The target was an arthropod 6-phosphogluconolactonase, an enzyme of the pentose phosphate pathway. The site lay on its surface loops, chiefly a proline-rich stretch with charged residues in and around it. All structures and binding outcomes here were computed, not measured.

Target sequence: MEKIEVVDSEEQVVHALVHFVEEKSKAAIAERDRFVIGLSGGSACTFFCKGLPMITSDWTKWKFIFCDERIVPFDDAECTFSVYKNQLFSKIPLTDENFVVIDPSLSAKDAAEDYERKLKALYPDVVGLPKFDFLLVGAGPDGHTCSLFPGHPLLDVTDRWVTSIEDSPKPPPCRVTLTYPIINNALCAAFAFAGAGKADLVKRLLKDKEDLPANRVKPLELLWILDKSAASQL

Starting binder: MSEEEKKLRELAREIGFTEEEIDIIFSDEQLLHYLRIFYKVKEKFPYTDEIKKEVKNWLRKYVKKIKKKLKQ

Predicted starting complex, target first:
């Protein structure tokens, strides 16, 4: 099921996103006693971190993973985990125990294998692919999502949950990323876009329906949250 | 100077680094490794002015860190 929600402003994008997250977190916690959510960097992080403190939840039930991650030291501004930690830990009672984090000291290949082992540990009884409760995804101007870039051979990886890239078209060059099979086995995902700078990308994805990496994200439920400026070319 | 080194120095100039900054990049094995990666990326993927700016911004913070250390 795929839906598009257009709201009036960036502030309303934040509210719509966190409302959707809250709804899914309550359902997951009630049914499975935990909420496993995959995070992305960029504007998705900004919106999520602004919105999450507005809701009430049993934070001990939350487990955060990363849809992709830069293989950089934790003190590098490009480290996605560190950006989330710096914005959330002062506002809600999260600790490092809520997060599944890569080992940035490893080579790209070893970091991906280590991260996959850590993710599999969340799903010890699963044969095959896990069902993440929620994936917060984003897309760049070229239509990439996670670290799945247009024209990159890793778009075709189907035999593992996590893969690595050492030649990312955007810096930092070394990253780990979820693969499409695991992304598309998730219960839901959300894209959130705000501002006129996103209008061309949104047109390419939703009006023109170009075959860009972000358009290959097809979980059980998919929500696109846009403000009017981002939706202006639909 | 090797052909690889000439090509990598030319890429660094294209990105917008000064000759001093380029010398710093070549003095550090990790920075030089990243420059080699971005050379390969340029050959394989679109290498827009926006991407050049992002590469410069990301590498420059490490270049500045090494430059500051050398001035101590």
């Amino acid at each position: 099921m795929e839906k598009i929600e257009v709201v009036d402003s960036e502030e309303q994008v934040v509210h719509a996103l966190v409302h959707f997250v809250e709804e899914k977190s309550k359902a997951a916690i009630a049914e499975r006693d935990r909420f496993v959510i995959g995070l992305s960097g960029g504007s998705a992080c900004t919106f999520f971190c602004k919105g999450l403190p507005m809701i009430t939840s049993d934070w001990t039930k939350w487990k955060f993973i990363f849809c992709d991650e830069r293989i950089v030291p934790f003190d590098d501004a490009e480290c996605t985990f560190s950006v989330y930690k710096n914005q959330l830990f002062s506002k809600i009672p999260l600790t490092d125990e809520n997060f599944v984090v890569i080992d940035p000291s490893l080579s790209a290949k070893d970091a991906a294998e280590d991260y996959e082992r850590k993710l599999k540990a969340l799903y010890p009884d699963v044969v095959g692919l896990p069902k993440f409760d929620f994936l917060l995804v984003g897309a760049g101007p070229d239509g990439h999502t996670c670290s799945l870039f247009p024209g990159h051979p890793l778009l075709d990886v189907t035999d593992r949950w996590v893969t690595s890239i050492e030649d990312s078209p955007k810096p930092p060059p070394c990253r780990v990323t979820l693969t499409y099979p695991i992304i598309n086995n998730a219960l839901c995902a959300a894209f959130a876009f705000a501002g006129a700078g996103k209008a061309d990308l949104v047109k390419r994805l939703l009006k023109d329906k170009e075959d860009l990496p972000a358009n290959r994200v097809k979980p059980l439920e998919l929500l696109w949250i846009l403000d009017k400026s981002a939706a202006s070319q639909l | 100077m090797s052909e690889e080194e000439k090509k990598l120095r030319e890429l660094a100039r294209e990105i917008g680094f000064t000759e001093e900054e380029i010398d710093i990049i070549f003095s550090d094995e990790q920075l030089l490794h990243y420059l080699r990666i971005f050379y390969k990326v340029k050959e394989k993927f679109p290498y827009t002015d926006e991407i050049k700016k992002e590469v410069k911004n990301w590498l420059r913070k490490y270049v500045k860190k090494i430059k500051k250390k050398l001035k101590q």

The binder was a helical miniprotein of 72 residues, so any higher residue number belongs to the target. Its third helix laid Tyr34, Ile37, Phe38 and Val41 along the target's Asp167 to Pro173 stretch, with Lys44 paired to Asp167 and Phe45 just beyond, in a loop. From the fourth helix, Val55 and Trp58 met the same run of prolines, Glu54 paired with Lys170, and Lys61 and Tyr62 reached Asp76. Each mutant was made from the best design so far, the template, and compared with it.

The F38Y+K44R+F45Y+K69R mutant seemed, in the prediction, to bind more strongly than the starting design. Phe38 had rested on the target's Pro171 and Pro173, whereas Tyr38 lay on Pro169 and hydrogen-bonded to the Ser168 backbone, which phenylalanine's side chain cannot do. Arg44 kept the Asp167 salt bridge, Tyr45 held Pro169 but left His152, and Arg69 was away from the interface. Ile37 picked up Asp167, and Tyr62 lost its bond to Asp76. No single edit could be credited, and all four went into the template.

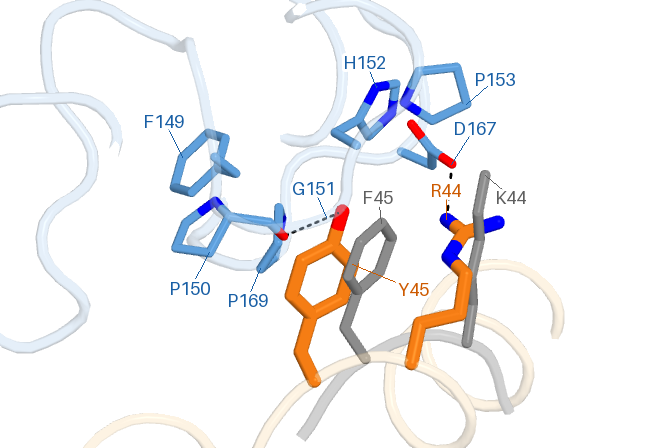
F45Y and K44R are shown with the target's Phe149, His152, Asp167 and Pro169, old side chains in gray, new ones in orange and target residues in blue. Each close-up shows one of several predicted models, with close polar atoms joined by dashes; the text follows the consensus of the predictions, so the two can differ.

Where F17L+K56R was made, predicted affinity was about preserved. Neither position touched the target steadily before or after, and both edits kept the general character of the side chain. The template stayed as it was.

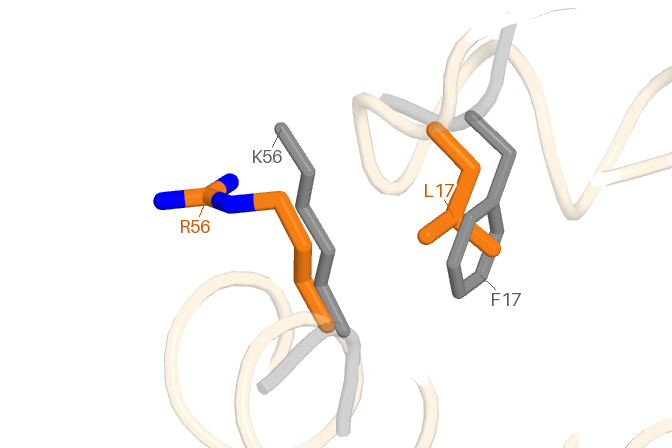
F17L and K56R are shown, with no target residue near enough to draw.

My read on I37T+E50K+V55A+Y62Q was a large predicted loss of affinity. Thr37 kept Asp167 but no longer reached Pro173, Lys50 and Gln62 gave up faint contacts with Pro141 and Asp76, and Ala55 still only grazed Pro171. The binder shifted, gaining backbone hydrogen bonds through His33 and Tyr47 but losing the Tyr38 bond to Ser168 and the Arg44 salt bridge. The rearrangement may have mattered more than any one side chain.

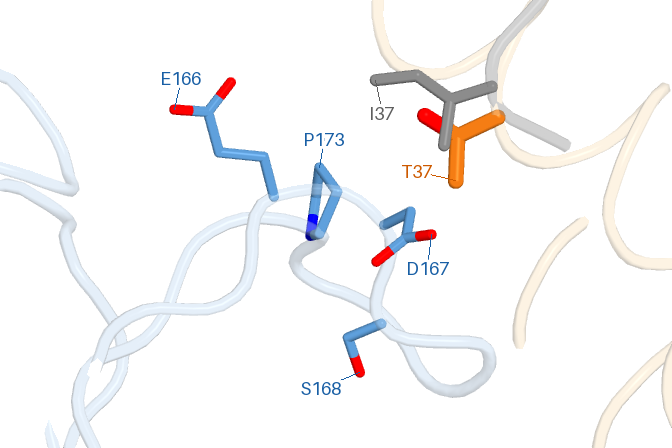
I37T is shown near the target's Glu166, Asp167, Ser168 and Pro173.

Compared with the template, the binder carrying V41E+Y45E+V55I+Y62R showed a steep loss of computed affinity. It could not be placed reliably, so there were no new contacts to read. Val41 and Tyr45 had both covered the target's Pro169, and Val41 also touched Asp167. Glutamates there would plausibly replace nonpolar packing with charge beside an acid. The other two positions had only brushed Pro171 and Asp76.

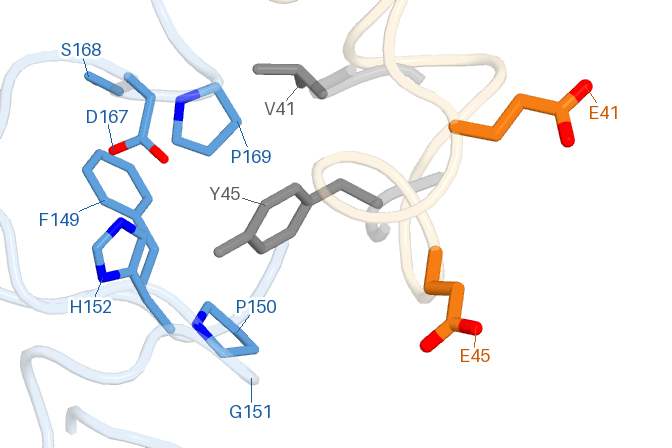
Y45E and V41E are shown with the target's Phe149, His152, Asp167 and Pro169.

For Y34M+Y38V+V41T+E54R, the predicted binding outlook was strongly negative. Again no dependable pose emerged. The edits removed the binder's rings from Pro173 and Pro169, took away the hydroxyl that bonded to Ser168, and made position 41 more polar. They also put a positive charge where Glu54 had paired with Lys170. Any of these could have contributed.

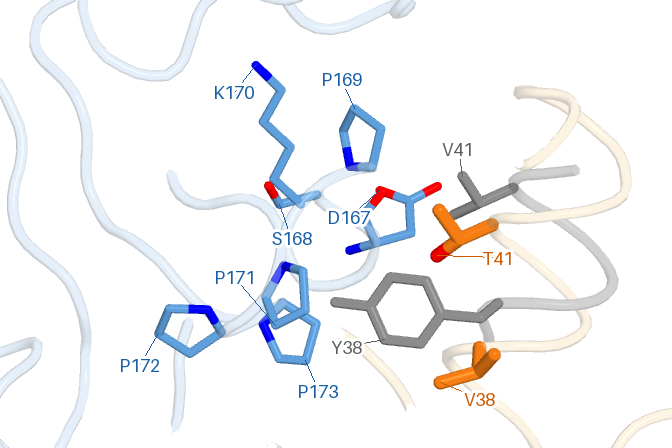
V41T and Y38V are shown along the target's Asp167 to Pro173 stretch.

Swapping in I37F+R44K+Y45L+E54F was expected to leave a much weaker binder. Its position on the target was uncertain. Lysine at 44 had already paired with Asp167 in the starting design, so I suspected the other edits more. Phe54 could not form the Lys170 salt bridge, Leu45 offered Pro169 no ring, and Phe37 added bulk beside Asp167 and Pro173.

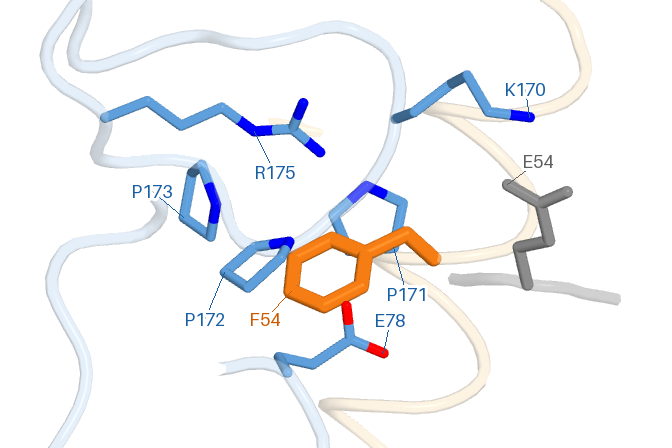
E54F is laid onto the template's pose, near the target's Glu78, Lys170, Pro171 and Arg175.

The I51E+K71A mutant appeared to bind far less strongly than the template in the calculation. Ile51 had lightly touched Pro169, and Glu51 instead formed a salt bridge with Lys170. Tyr34 and Tyr47 gained contacts too, but Tyr38 lost its Ser168 bond and Glu54 came off Pro171. As position 71 made no steady contact, I51E was the likelier cause. A charge tucked against this loop may have cost more than its salt bridge repaid.

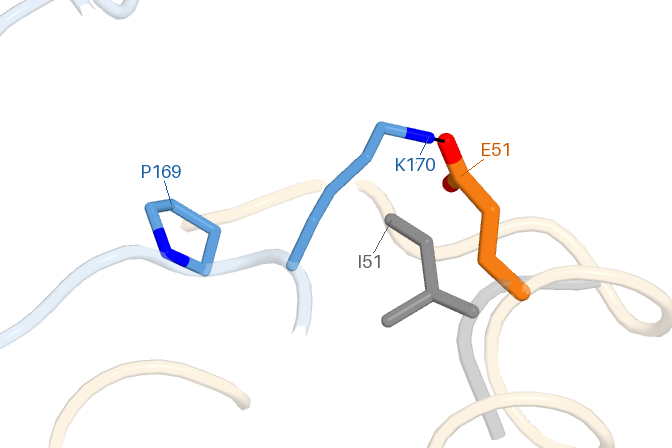
I51E is shown beside the target's Pro169 and Lys170.

With Y38F+E43S+Y45F+N57E, modelled affinity slipped. Both phenylalanines went back to their original contacts, Phe38 on Pro171 and Pro173, and Phe45 on His152 and Pro169. The Ser168 hydrogen bond disappeared, and the return of Tyr62's bond to Asp76 did not compensate. Positions 43 and 57 stayed clear of the target, which pointed to one or both missing hydroxyls.

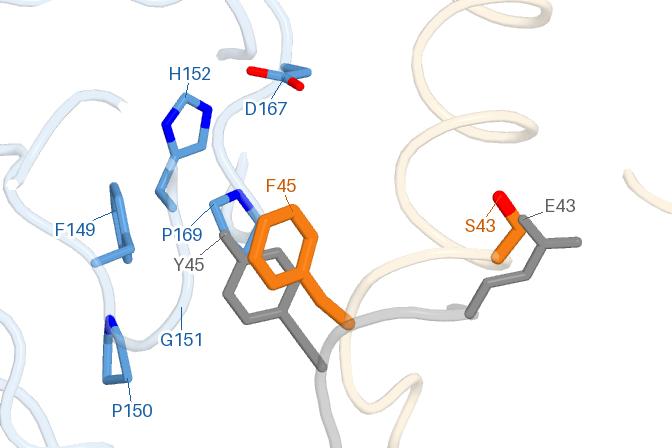
Y45F and E43S are shown with the target's Phe149, Pro150, His152 and Pro169.

I read R36K+Y38F as a probable loss in predicted affinity. Position 36 had no steady contact with either side chain, while Phe38 again traded the Ser168 bond and Pro169 for Pro171 and Pro173. Tyr45 was intact this time, so the hydroxyl at 38 seemed valuable in its own right in this pose.

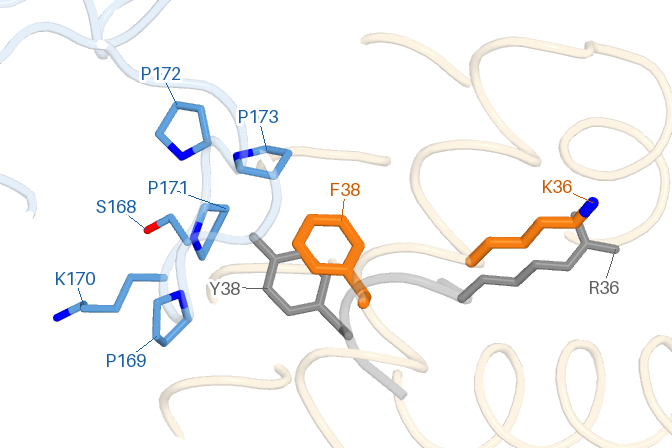
Y38F and R36K are shown with the target's Ser168 to Pro173 stretch.

Against the template, the binder with H33K+I37T+E50D+K61R showed essentially no change in computed affinity. Thr37 gave up Pro173, which Tyr38 now touched, and Arg61 kept the salt bridge to Asp76. Lys33 made no steady contact, and Asp50 lost only a glancing one with Pro141. Threonine was therefore tolerable at 37, at least in this company, and unlikely by itself to explain the earlier large drop. These edits were not kept.

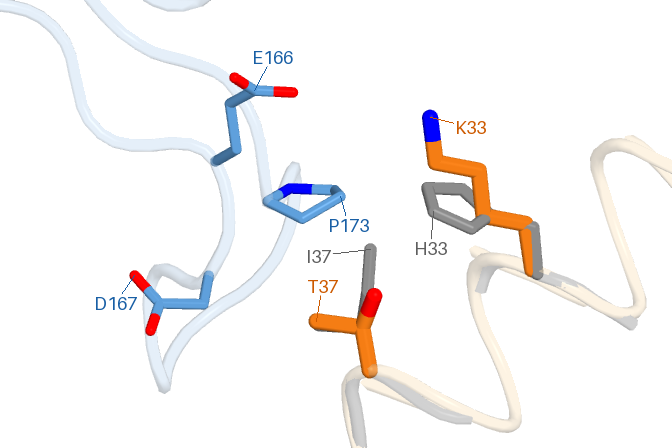
I37T and H33K are shown near the target's Glu166, Asp167 and Pro173.

The computed outlook for F26L+Y38F was likely negative. Position 26, in the binder's second helix, was off the interface, and Phe38 once more lacked the Ser168 bond, although Tyr45 gained Pro150. Y38F had now accompanied a loss with three different sets of partners, good evidence that this template preferred tyrosine.

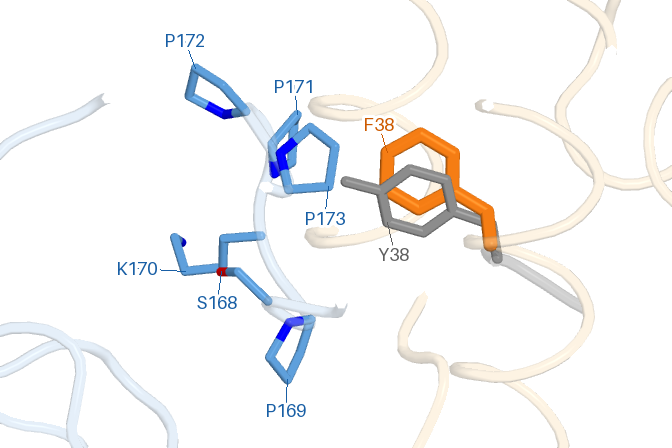
Y38F is shown with the target's Ser168, Pro169, Pro171 and Pro173.

Introducing V41I+E50R was predicted to leave a weaker binder. Ile41 met Asp167 and Pro169 just as valine had, and Arg50, like the glutamate, only skimmed Pro141. The visible change was next door, where Tyr38 lost its bond to Ser168. Perhaps the extra methyl group crowded the loop, though the two edits were not separated.

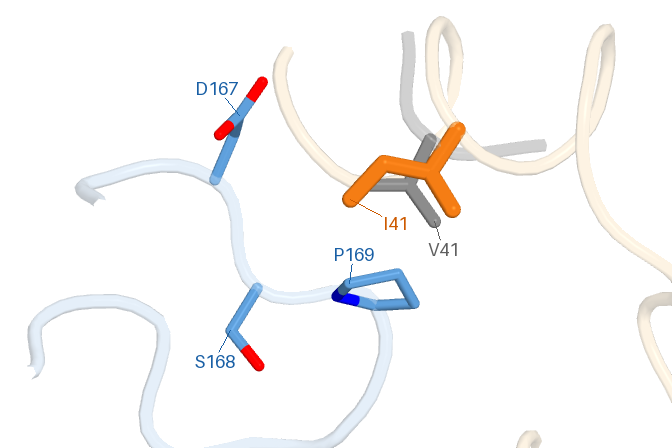
V41I is shown against the target's Asp167, Ser168 and Pro169.

It seemed that L11F+Y62E bound more strongly than the template, as modelled. The contacts did not explain why. Phe11, in the first helix, had no steady contact with the target, and Glu62 replaced a light touch on Asp76 with a nearby like charge, normally a liability. Tyr38 did gain Pro173. Both edits were carried into the new template.

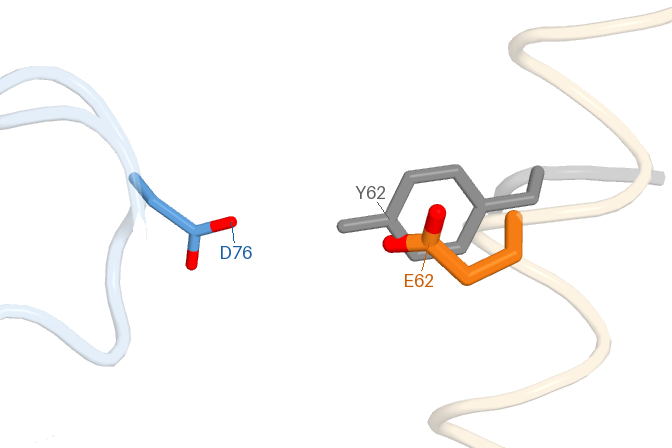
Y62E is shown next to the target's Asp76.

Where Y34F+Y45I+I51K+E54Q was made, predicted affinity fell sharply. In the current template Tyr45 hydrogen-bonded to the target's Asp142 and lay against Asp142, Phe149 and Pro169, but Ile45 hardly reached even Pro169. Lys51 loosened the packing on Lys170 and brought a like charge toward it, while neutral Gln54 lost the salt bridge. Phe34 still sat on Pro173, so the damage probably came from the other three edits.

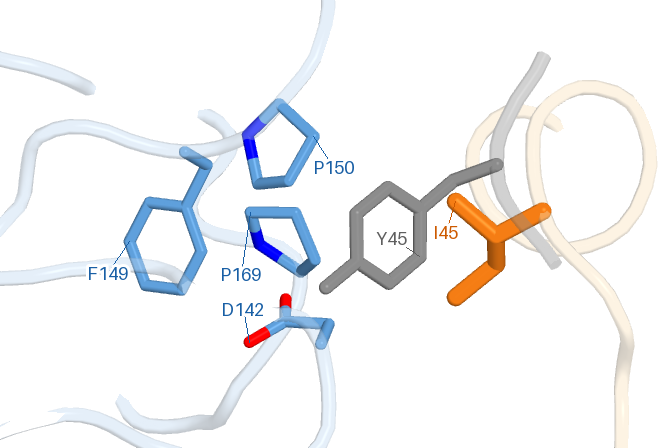
Y45I is shown with the target's Asp142, Phe149, Pro150 and Pro169.

My reading of V41T+K61R was a probable gain in predicted affinity. Lys61 had no steady partner in this template, whereas Arg61 formed a salt bridge with Glu78. Thr41 let go of Pro169, and the binder settled differently. Tyr38 lost Ser168, Pro169 and Pro171, but His33 bonded to the Glu166 backbone and touched Pro173, and Tyr34 bonded to the Pro169 backbone. Each edit had appeared before in a mutant that did not improve, so the benefit may have depended on the pairing or the background. This became the template.

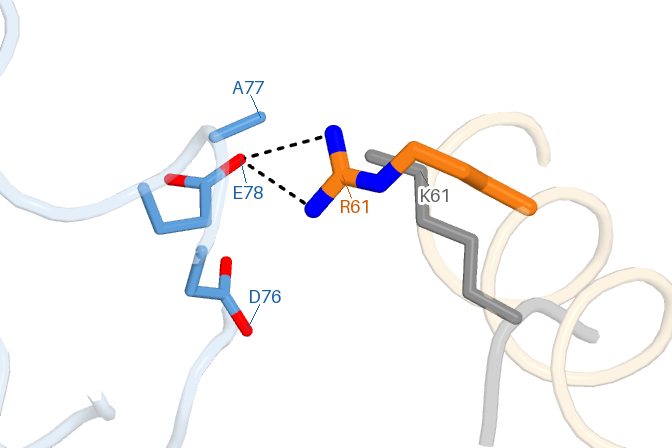
K61R is shown near the target's Asp76, Ala77 and Glu78.

In comparison with that template, the binder carrying Y45F+Y47D showed a large loss of predicted affinity. Phe45, lacking the hydroxyl that had bonded to Asp142, left Asp142 and Phe149 for Gly151 and His152. Tyr47 had lain on Pro169 and bonded to its backbone, and the short, charged Asp47 did neither. His33 also lost its hold, and small gains by Thr41 and Pro46 did not make up for it. The two loop tyrosines seemed to anchor the pose, though their shares could not be separated.

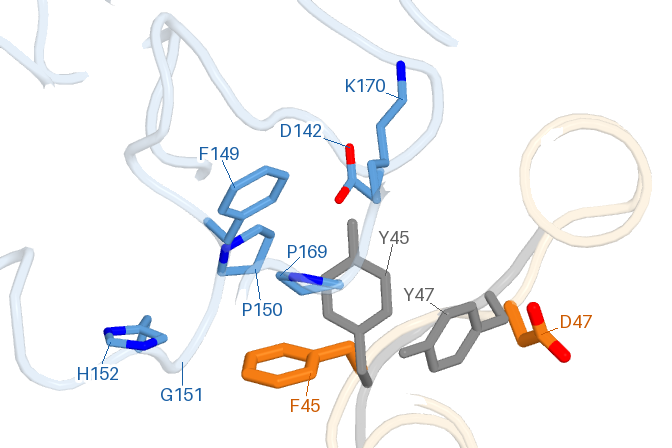
Y45F and Y47D are shown with the target's Asp142, Phe149, His152 and Pro169.

For Y34L+Y45A+W58I+K65N, the modelled outlook was heavily negative. No trustworthy pose was found. Tyr34 had spanned Pro169, Pro171 and Pro173, Tyr45 had linked Asp142 to Pro169, Trp58 had covered Glu78, Pro171 and Pro172, and Lys65 had paired with Asp76. Aromatic faces stack well on proline rings, and the smaller aliphatic replacements presumably could not reproduce that fit.

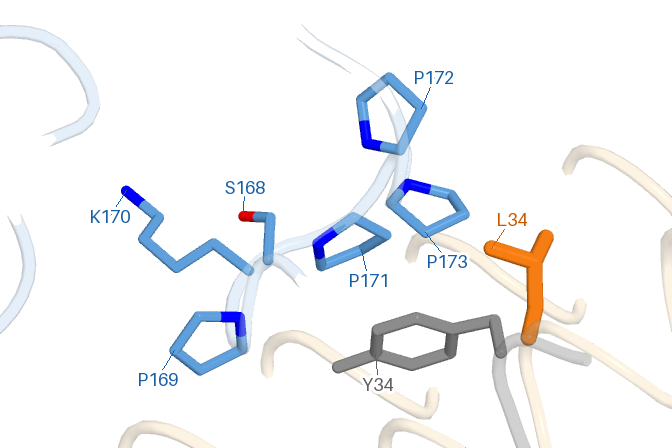
Y34L is laid onto the template's pose, beside the target's Pro169, Pro171 and Pro173.

The best design overall was thus the V41T+K61R mutant, which differed from the start by L11F+F38Y+V41T+K44R+F45Y+K61R+Y62E+K69R. It was predicted to bind far better than the starting design, with a confidently modelled interface.

Final binder: MSEEEKKLREFAREIGFTEEEIDIIFSDEQLLHYLRIYYKTKERYPYTDEIKKEVKNWLRREVKKIKKRLKQ

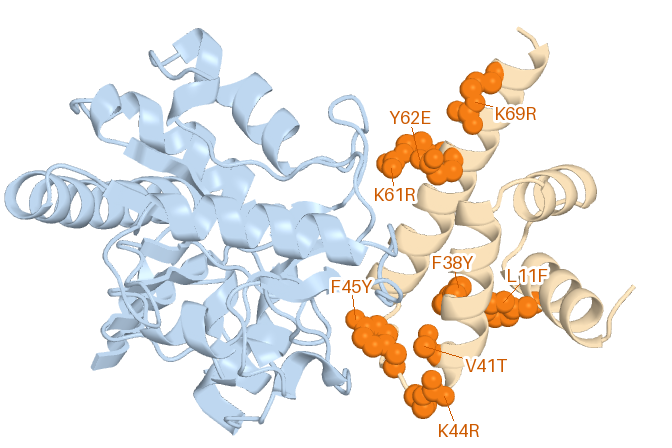
The whole final complex is shown with the target in pale blue, the binder in pale orange and the side chains that differ from the start as orange spheres.

What the predictions favored against this target was aromatic cover for its prolines, with hydrogen bonds to pin the rings in place. In the binder that meant Tyr34 and Tyr47 on Pro169 and its backbone, Tyr45 reaching Asp142, Phe149 and Pro150, and Trp58 over Pro171 and Pro172, with His33 holding the Glu166 backbone. Tyrosine was also preferred at 38 while it bonded to Ser168, although the final pose did without that bond. Nonpolar Ile51 suited the spot against Pro141 and Lys170, and position 41 did best with a small, uncharged side chain. Around this core the favored charges were complementary: Glu54 for Lys170, Arg61 for Glu78 and Lys65 for Asp76, with Glu62 an unexplained exception.

The predictions argued against stripping the rings or hydroxyls from those anchors, putting charge at 41, 45, 47 or 51, and removing the acid at 54. Since these edits all came in combinations, the case was firmest where losses recurred, and a new salt bridge or backbone bond was never enough on its own to promise better predicted binding.